Nanobody variants against a bacterial DNA alkylation repair protein

The target was a bacterial DNA alkylation repair protein, possibly just one domain of it: MQLEEVMQQLEKYGTEQNRKTFKNHGAKEPLFGVSFANLKLLKKKIKKNHDLANSLWETKNMDAMTLATMILDPKKLTSEQLNRWVQQVDYY

The starting nanobody, numbered sequentially along its chain, was: EVQLVESGGGLVQAGESLRLSCAASGSIGFIYSMGWYRQPPGKQREGVAAITFNGGTKYAESVKGRFAISKANAKNTVYLQMNSLRPEDTAVYYCKVKLHSGDYWGQGTQVTVSS

Co-folded model of the target and the binder:
């Protein structure tokens, strides 16, 4: 699957109810409000795809970034990329 | 639904140790980070320690060398080992987990360190 198709699927899975619930817990735009169960369905279709994981992460969409962490290829993950992703999640 | 259960707080003497635990359950999914915050009496909540999905750790300067954060991934549990406790460590300690669905907080556990 390519980035555009995955983003369309994420949008279709999103619900306004989940968007409201997630924002109440501090999640920030952009997000579609995709349940973790539906993220797992997409993970099963995609399996491992490091280039797609990178593309999903760079959208800054909260649902897409979560999917990116589920489909990344650990063998291709560099120390620089890992540090960058950790800093973008948090904090302290 | 996500639930956080904290334990391990209490009253101790200065110089003693405590170990806090926080277990996450329910519809957890991917955990971006787990951590501990504290709110001293009359002060704002402040970060204490965090551990990220890749195992990286961060500590507040005031607790470095005394506190250690760790996790048990199979149990979705985060720990805070607090050594060489001081009266200024007195606070309500809160567990926090960051999920794709947002931040979730425990109810807090009181830690009181007497001189």
């Amino acid at each position: 699957m390519q980035l555009e198709e995955v983003m369309q699927q994420l949008e279709k899975y999103g619900t306004e109810q989940n968007r409201k619930t997630f924002k109440n817990h501090g999640a920030k735009e952009p997000l579609f409000g995709v349940s973790f169960a539906n993220l797992k369905l997409l993970k099963k279709k995609i399996k491992k795809n490091h280039d797609l994981a990178n593309s999903l992460w760079e959208t800054k969409n909260m649902d897409a970034m979560t999917l990116a962490t589920m489909i990344l290829d650990p063998k291709k993950l560099t120390s620089e990329q890992l540090n960058r992703w950790v800093q973008q999640v948090d904090y302290y | 639904e996500v639930q956080l259960v904290e334990s391990g707080g209490g009253l101790v003497q200065a110089g003693e140790s405590l170990r806090l635990s926080c277990a996450a359950s329910g519809s957890i999914g991917f955990i971006y980070s787990m951590g501990w915050y504290r709110q001293p009496p009359g002060k704002q909540r402040e970060g204490v320690a965090a551990i990220t999905f890749n195992g990286g750790t961060k500590y507040a300067e005031s607790v470095k060398g005394r506190f250690a954060i760790s996790k048990a991934n199979a149990k979705n549990t985060v720990y805070l080992q607090m050594n060489s406790l001081r009266p200024e460590d007195t606070a309500v300690y809160y567990c926090k987990v960051k999920l794709h669905s947002g931040d979730y907080w425990g109810q807090g556990t009181q830690v009181t360190v007497s001189s």

Every structure and effect described here came from computational prediction, and none was measured.

The first variant combined T52I and F53Y in the nanobody's CDR2, and its predicted affinity declined relative to the parent sequence. In the parent, Thr52 rested on the target's Val86, and Phe53 on Leu82 and Val86. The variant could not be placed reliably on the target, so its contacts were unknown. Extra bulk at position 52 or a hydroxyl at 53 may have disturbed this hydrophobic patch.

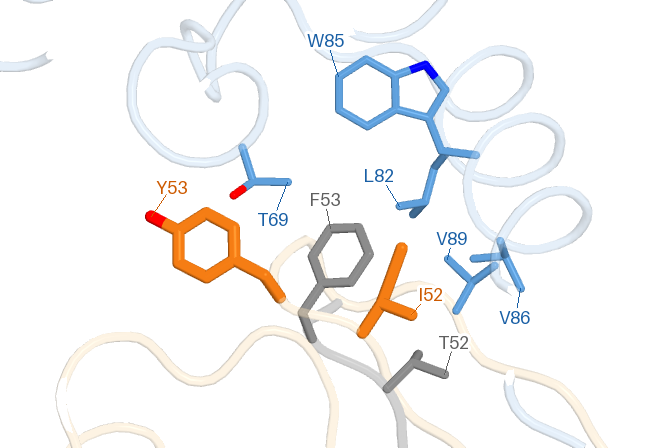
T52I and F53Y near the target's Leu82, Trp85 and Val86, with old side chains in gray, new ones in orange and target residues in blue. The close-ups each come from a single predicted structure, whose polar contacts are dashed; the description keeps to bonds found in a majority of the models.

Binding was modelled for G102K in CDR3, which hurt it badly. Gly102 had only grazed the target's Phe22, His25 and Ala27, and the lysine variant had no trustworthy bound structure. Glycine fits tight spaces and permits unusual backbone angles, and either property could have mattered here.

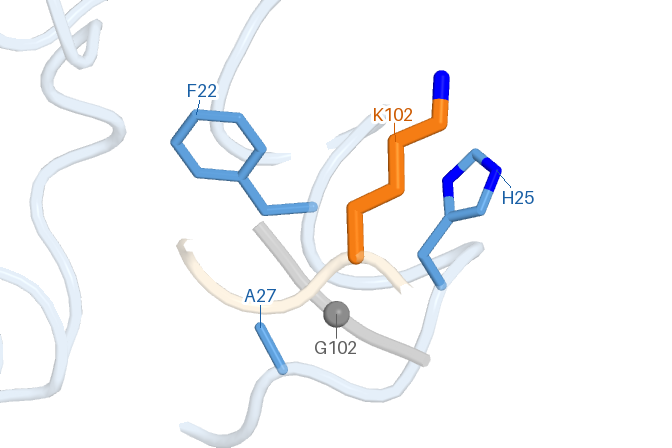
G102K beside the target's Phe22, His25 and Ala27.

For S101M, one position earlier in CDR3, the computed verdict was unfavorable. Ser101 had sat against the target's Phe22. Methionine often pairs well with aromatic rings, but the prediction settled on no clear arrangement, leaving the decline unexplained.

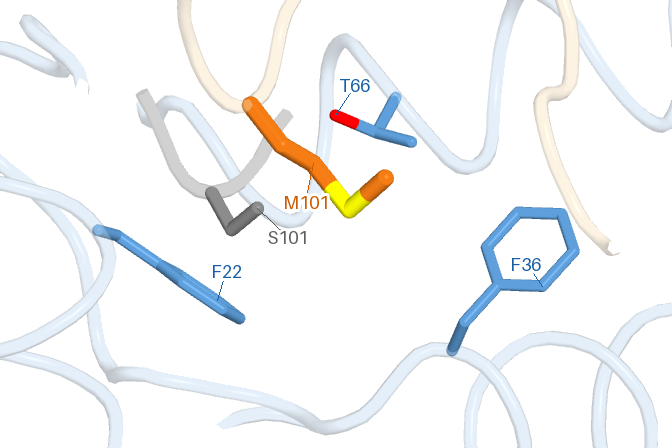
S101M with the target's Phe22, Phe36 and Thr66.

With S33E in CDR1 and D103S in CDR3, the nanobody was expected to bind more loosely than the parent sequence. Ser33 had lain at the edge of the target's Asp90 and Tyr91, while Asp103 hydrogen-bonded to the target's His25 through its backbone. No dependable complex emerged. A glutamate near Asp90 could be repelled, though the two substitutions were not separated.

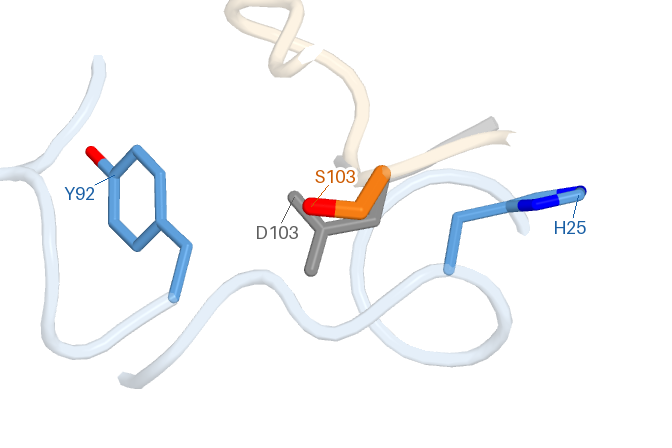
D103S with the target's His25 and Tyr92.

Predicted binding by the variant carrying N54Q and K98H trailed far behind that of the parent sequence. Asn54 in CDR2 had touched the target's Leu82 and Val86, and Lys98 in CDR3 had lain against Asp90 and Tyr91. The new binding geometry was uncertain. Losing a positive charge near Asp90 was one possible cost, and lengthening the amide at position 54 was another.

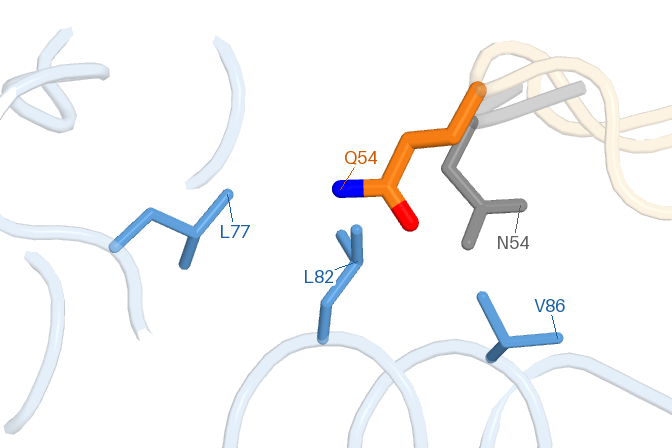
N54Q laid onto the earlier design's pose, with the target's Leu77, Leu82 and Val86.

In silico, F53Y on its own caused a steep drop in affinity. It added only a hydroxyl to the ring that had packed against the target's Leu82 and Val86, yet the complex could no longer be modelled with confidence. Burying a hydroxyl without a hydrogen-bond partner is costly, which may explain why this helical surface favored phenylalanine.

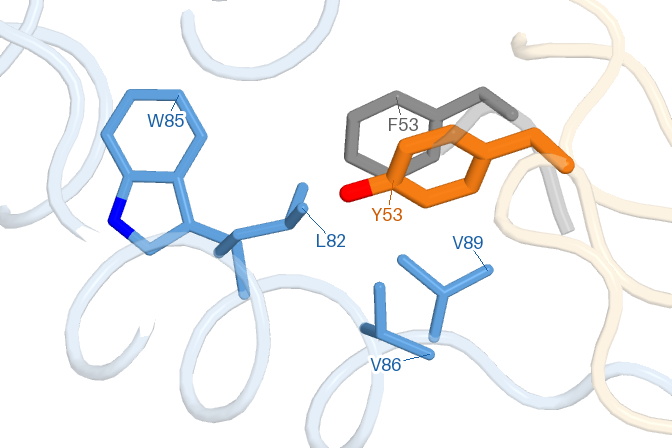
F53Y among the target's Leu82, Trp85, Val86 and Val89.

S101R was evaluated next and greatly harmed predicted binding. A long, positively charged side chain replaced the small serine beside the target's Phe22. Without a credible bound structure, the contacts could not show what caused the loss.

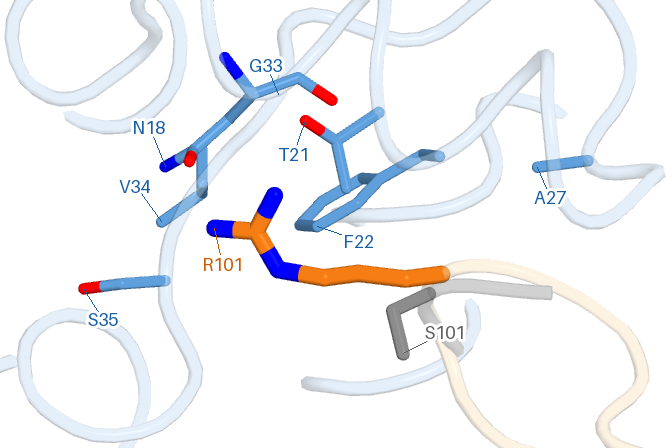
S101R laid onto the earlier design's pose, near the target's Asn18, Thr21, Phe22 and Val34.

For N54G together with S101R, the modelled result was unfavorable. Glycine removed the side chain that had met the target's Leu82 and Val86, and arginine again replaced the serine at Phe22. The decline was milder than with S101R alone, but neither variant was placed reliably, so this was weak evidence for any benefit from glycine.

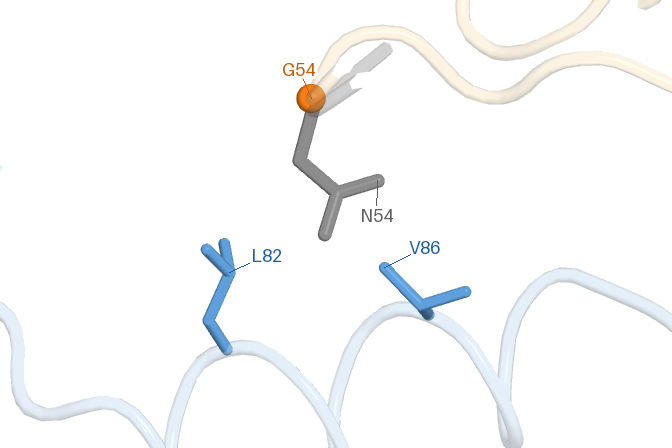
N54G laid onto the earlier design's pose, with the target's Leu82 and Val86.

The variant with S101N and D103E was predicted to be a much looser binder than the parent sequence. Both substitutions modestly enlarged polar CDR3 residues, which had contacted the target's Phe22 and His25, respectively. Its position on the target was unresolved, and the loss could not be assigned to either change.

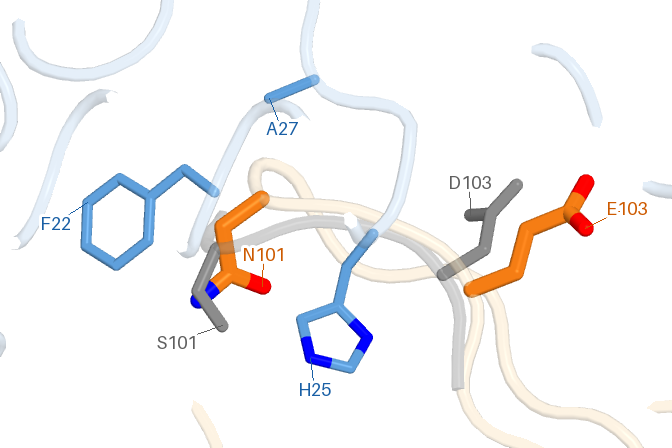
S101N and D103E near the target's Phe22, His25 and Ala27.

Computed binding by the G29V variant fell short of that of the parent sequence. Gly29 in CDR1 had just brushed the target's Phe36, and the variant gave no convincing complex. Valine's branched side chain may have restricted a loop that relied on glycine's flexibility.

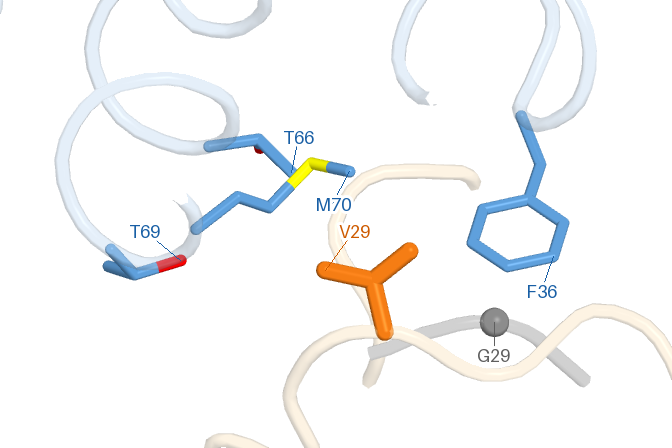
G29V with the target's Phe36, Thr66, Thr69 and Met70.

In silico, the T52A variant's affinity improved over the parent sequence. Threonine had contacted the target's Val86, whereas alanine met both Val86 and Tyr91. Elsewhere, the nanobody's Tyr32 gained the target's Met62, and its Phe53 gained Trp85. Its His100 lost contact with Phe22, and its Asp103 gave up a backbone hydrogen bond to His25. A smaller, nonpolar residue probably let CDR2 settle more closely, which would also fit the earlier decline with isoleucine and F53Y. T52A was carried forward into the parent sequence.

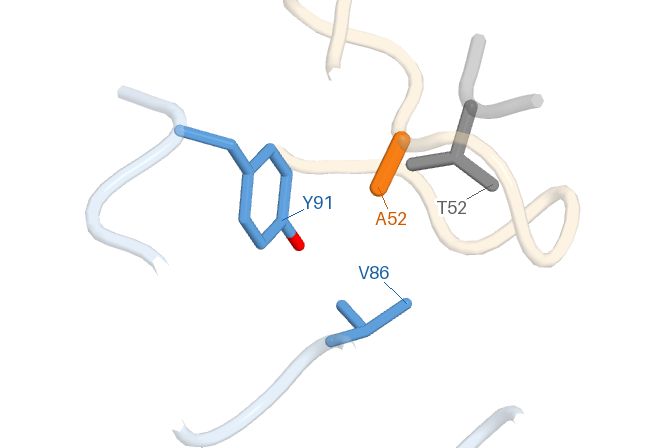
T52A beside the target's Val86 and Tyr91.

Binding was then modelled for T57N in CDR2 with H100F in CDR3, which helped it greatly. The nanobody's residue 57 only skimmed the target's Tyr91, before and after. His100 had hydrogen-bonded to the backbone of the target's Val34 and packed against Phe36, Leu39 and Thr66. Phe100 instead lay among the target's Trp57, Met62, Met65, Thr66 and Val89, a largely hydrophobic pocket well suited to a nonpolar ring.

The nanobody's Tyr32 also changed partners, gaining Tyr91 while losing Trp57, Met62 and its hydrogen bond to the Thr66 backbone. The contacts suggested that filling the pocket with phenylalanine drove the gain, although H100F was not tested alone. Both substitutions joined T52A in the parent sequence.

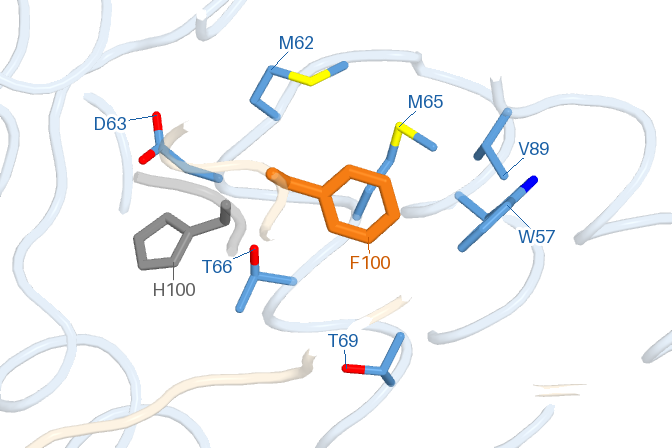
H100F among the target's Trp57, Met62, Met65, Thr66 and Val89.

For G29T with Y32F, both in CDR1, the predicted verdict was strongly unfavorable. Thr29 packed against the target's Phe36 and Thr66, where glycine had hardly reached Phe36. Phe32 kept tyrosine's contact with Val89 but exchanged Tyr91 for Trp57. The nanobody's Ser27 also gained Phe36, and its Lys98 gained Asp90. These additions did not compensate, perhaps because the Tyr91 contact mattered more or because a branched residue again strained position 29.

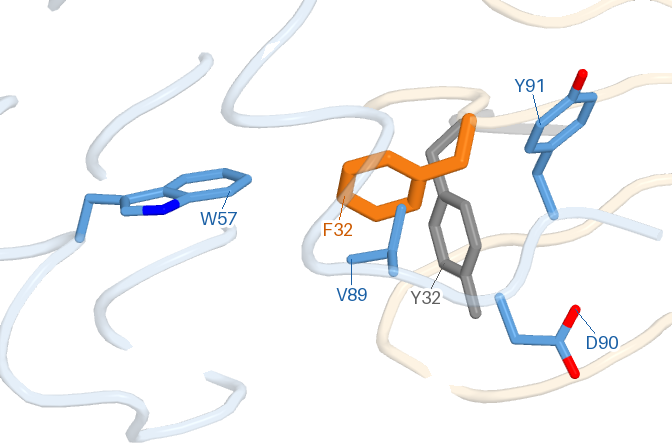
Y32F with the target's Trp57, Val89, Asp90 and Tyr91.

With Y32R alone, the nanobody was expected to bind far more loosely than the parent sequence. Arg32 still touched the target's Val89 but lost Tyr91, and the nanobody's Ala52 came away from Val86. Its Ser27 picked up Phe36, and its Lys98 picked up Asp90 and Tyr92. Both replacements for Tyr32 had lost the target's Tyr91, suggesting that tyrosine was valuable for holding that contact.

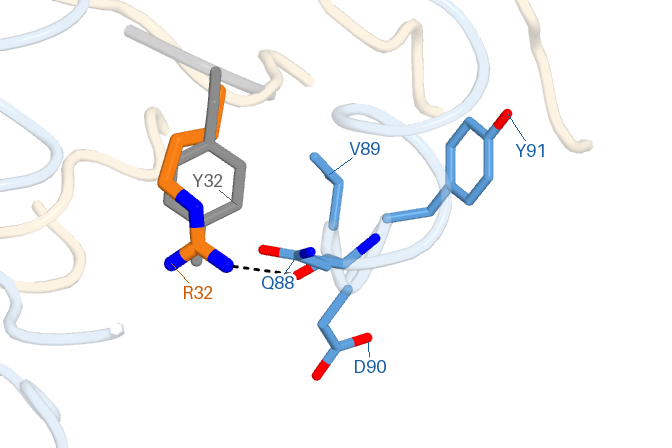
Y32R with the target's Gln88, Val89, Asp90 and Tyr91.

Modelled binding by the variant with Y59L and S101Y resembled that of the parent sequence. Residue 59 in CDR2 stayed at the fringe of the target's Tyr92. Tyr101 kept serine's contact with Phe22, added Leu31, Leu39, Met62 and Asp63, and hydrogen-bonded to Asp63 and the Val34 backbone. A large residue could evidently fit here in this parent, but the contacts did not explain the lack of gain, and a cost from Y59L could not be excluded. Neither substitution was kept.

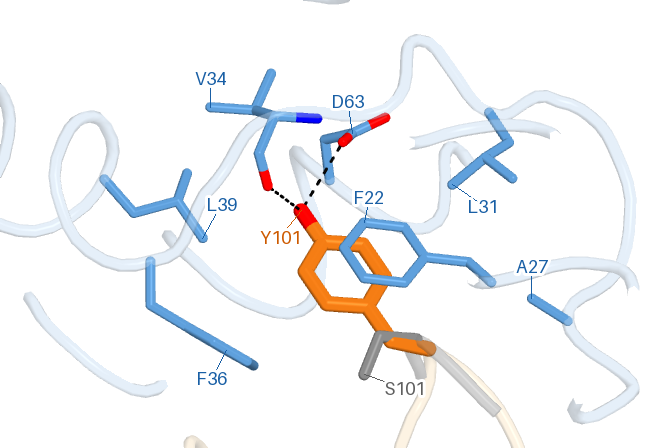
S101Y near the target's Phe22, Leu31, Val34, Leu39 and Asp63.

In silico, the N57V variant's affinity was on par with the parent sequence. Like asparagine, valine made only glancing contact with the target's Tyr91. This tolerance supported the inference that H100F had supplied most of the earlier gain. The nanobody kept Asn57.

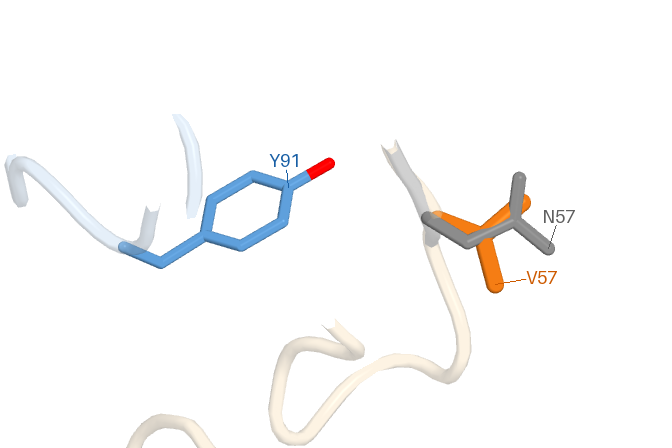
N57V beside the target's Tyr91.

Binding was computed for F53Y with K98N, which weakened it sharply. In the parent, Phe53 packed against the target's Leu82, Trp85 and Val86, and Lys98 against Tyr91. The variant had no well-defined bound structure. F53Y had already been damaging alone in the starting sequence, so the contribution of K98N remained unclear.

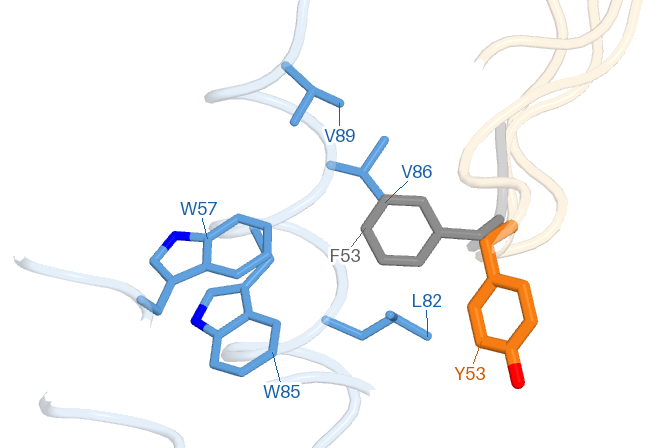
F53Y with the target's Trp57, Leu82, Trp85, Val86 and Val89.

For A50S in CDR2, the prediction was unfavorable. Ala50 had nestled against the target's Tyr91 and Tyr92, while serine retained only Tyr92. A plain methyl group probably suited these aromatic rings better than a side chain bearing a polar hydroxyl.

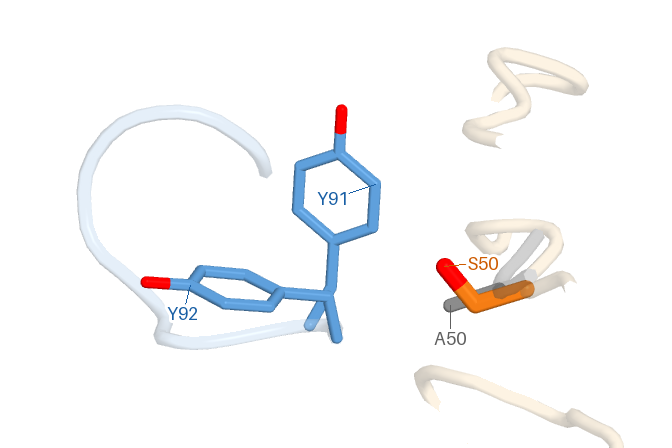
A50S beside the target's Tyr91 and Tyr92.

The variant with N54Y and S101V was predicted to bind much more loosely than the parent sequence. Asn54 had packed against the target's Leu82 and Val86 and hydrogen-bonded to Asn83, while Ser101 touched Phe22. The variant could not be positioned with confidence. Replacing the compact amide with a bulky ring may have cost that hydrogen bond, but valine could also have contributed.

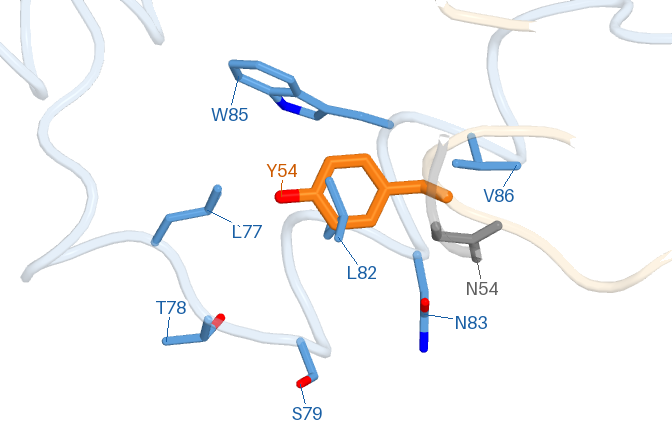
N54Y laid onto the earlier design's pose, near the target's Leu82, Asn83, Trp85 and Val86.

The best design overall carried T52A, T57N and H100F. It had a confidently modelled interface and was predicted to bind far better than the starting nanobody.

Its sequence was: EVQLVESGGGLVQAGESLRLSCAASGSIGFIYSMGWYRQPPGKQREGVAAIAFNGGNKYAESVKGRFAISKANAKNTVYLQMNSLRPEDTAVYYCKVKLFSGDYWGQGTQVTVSS

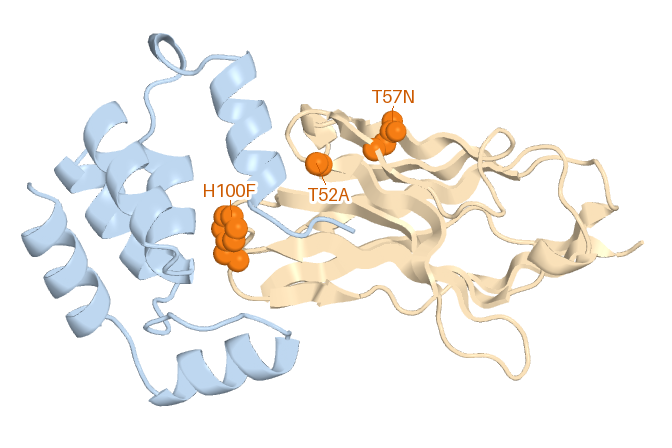
The whole final complex, with the target in pale blue, the nanobody in pale orange and the side chains that differ from the start as orange spheres.

The predictions favored a nanobody that covered the target's hydrophobic surfaces with closely fitting side chains. Phenylalanine at nanobody position 100 suited the pocket formed by the target's Trp57, Met62, Met65, Thr66 and Val89, and another at 53 suited Leu82, Trp85 and Val86. Around the target's Tyr91, the preferred residues were small, nonpolar alanines at 50 and 52 and a tyrosine at 32. The best design also kept the nanobody's Asn54 bonded to the target's Asn83, Lys58 and Lys98 against Tyr91, and the backbones of Ala60 and Asp103 bonded to Tyr92 and His25, respectively.

The predictions argued against adding hydroxyls at nanobody positions 50 and 53, putting arginine at 32 or 101, and replacing the glycines at 29 and 102 with the larger residues tried. Position 57 was tolerant, while no variant altered at 101 improved on its parent, even with added contacts. The target appeared to reward a well-filled hydrophobic pocket and close packing around Tyr91 more than simply a larger interface.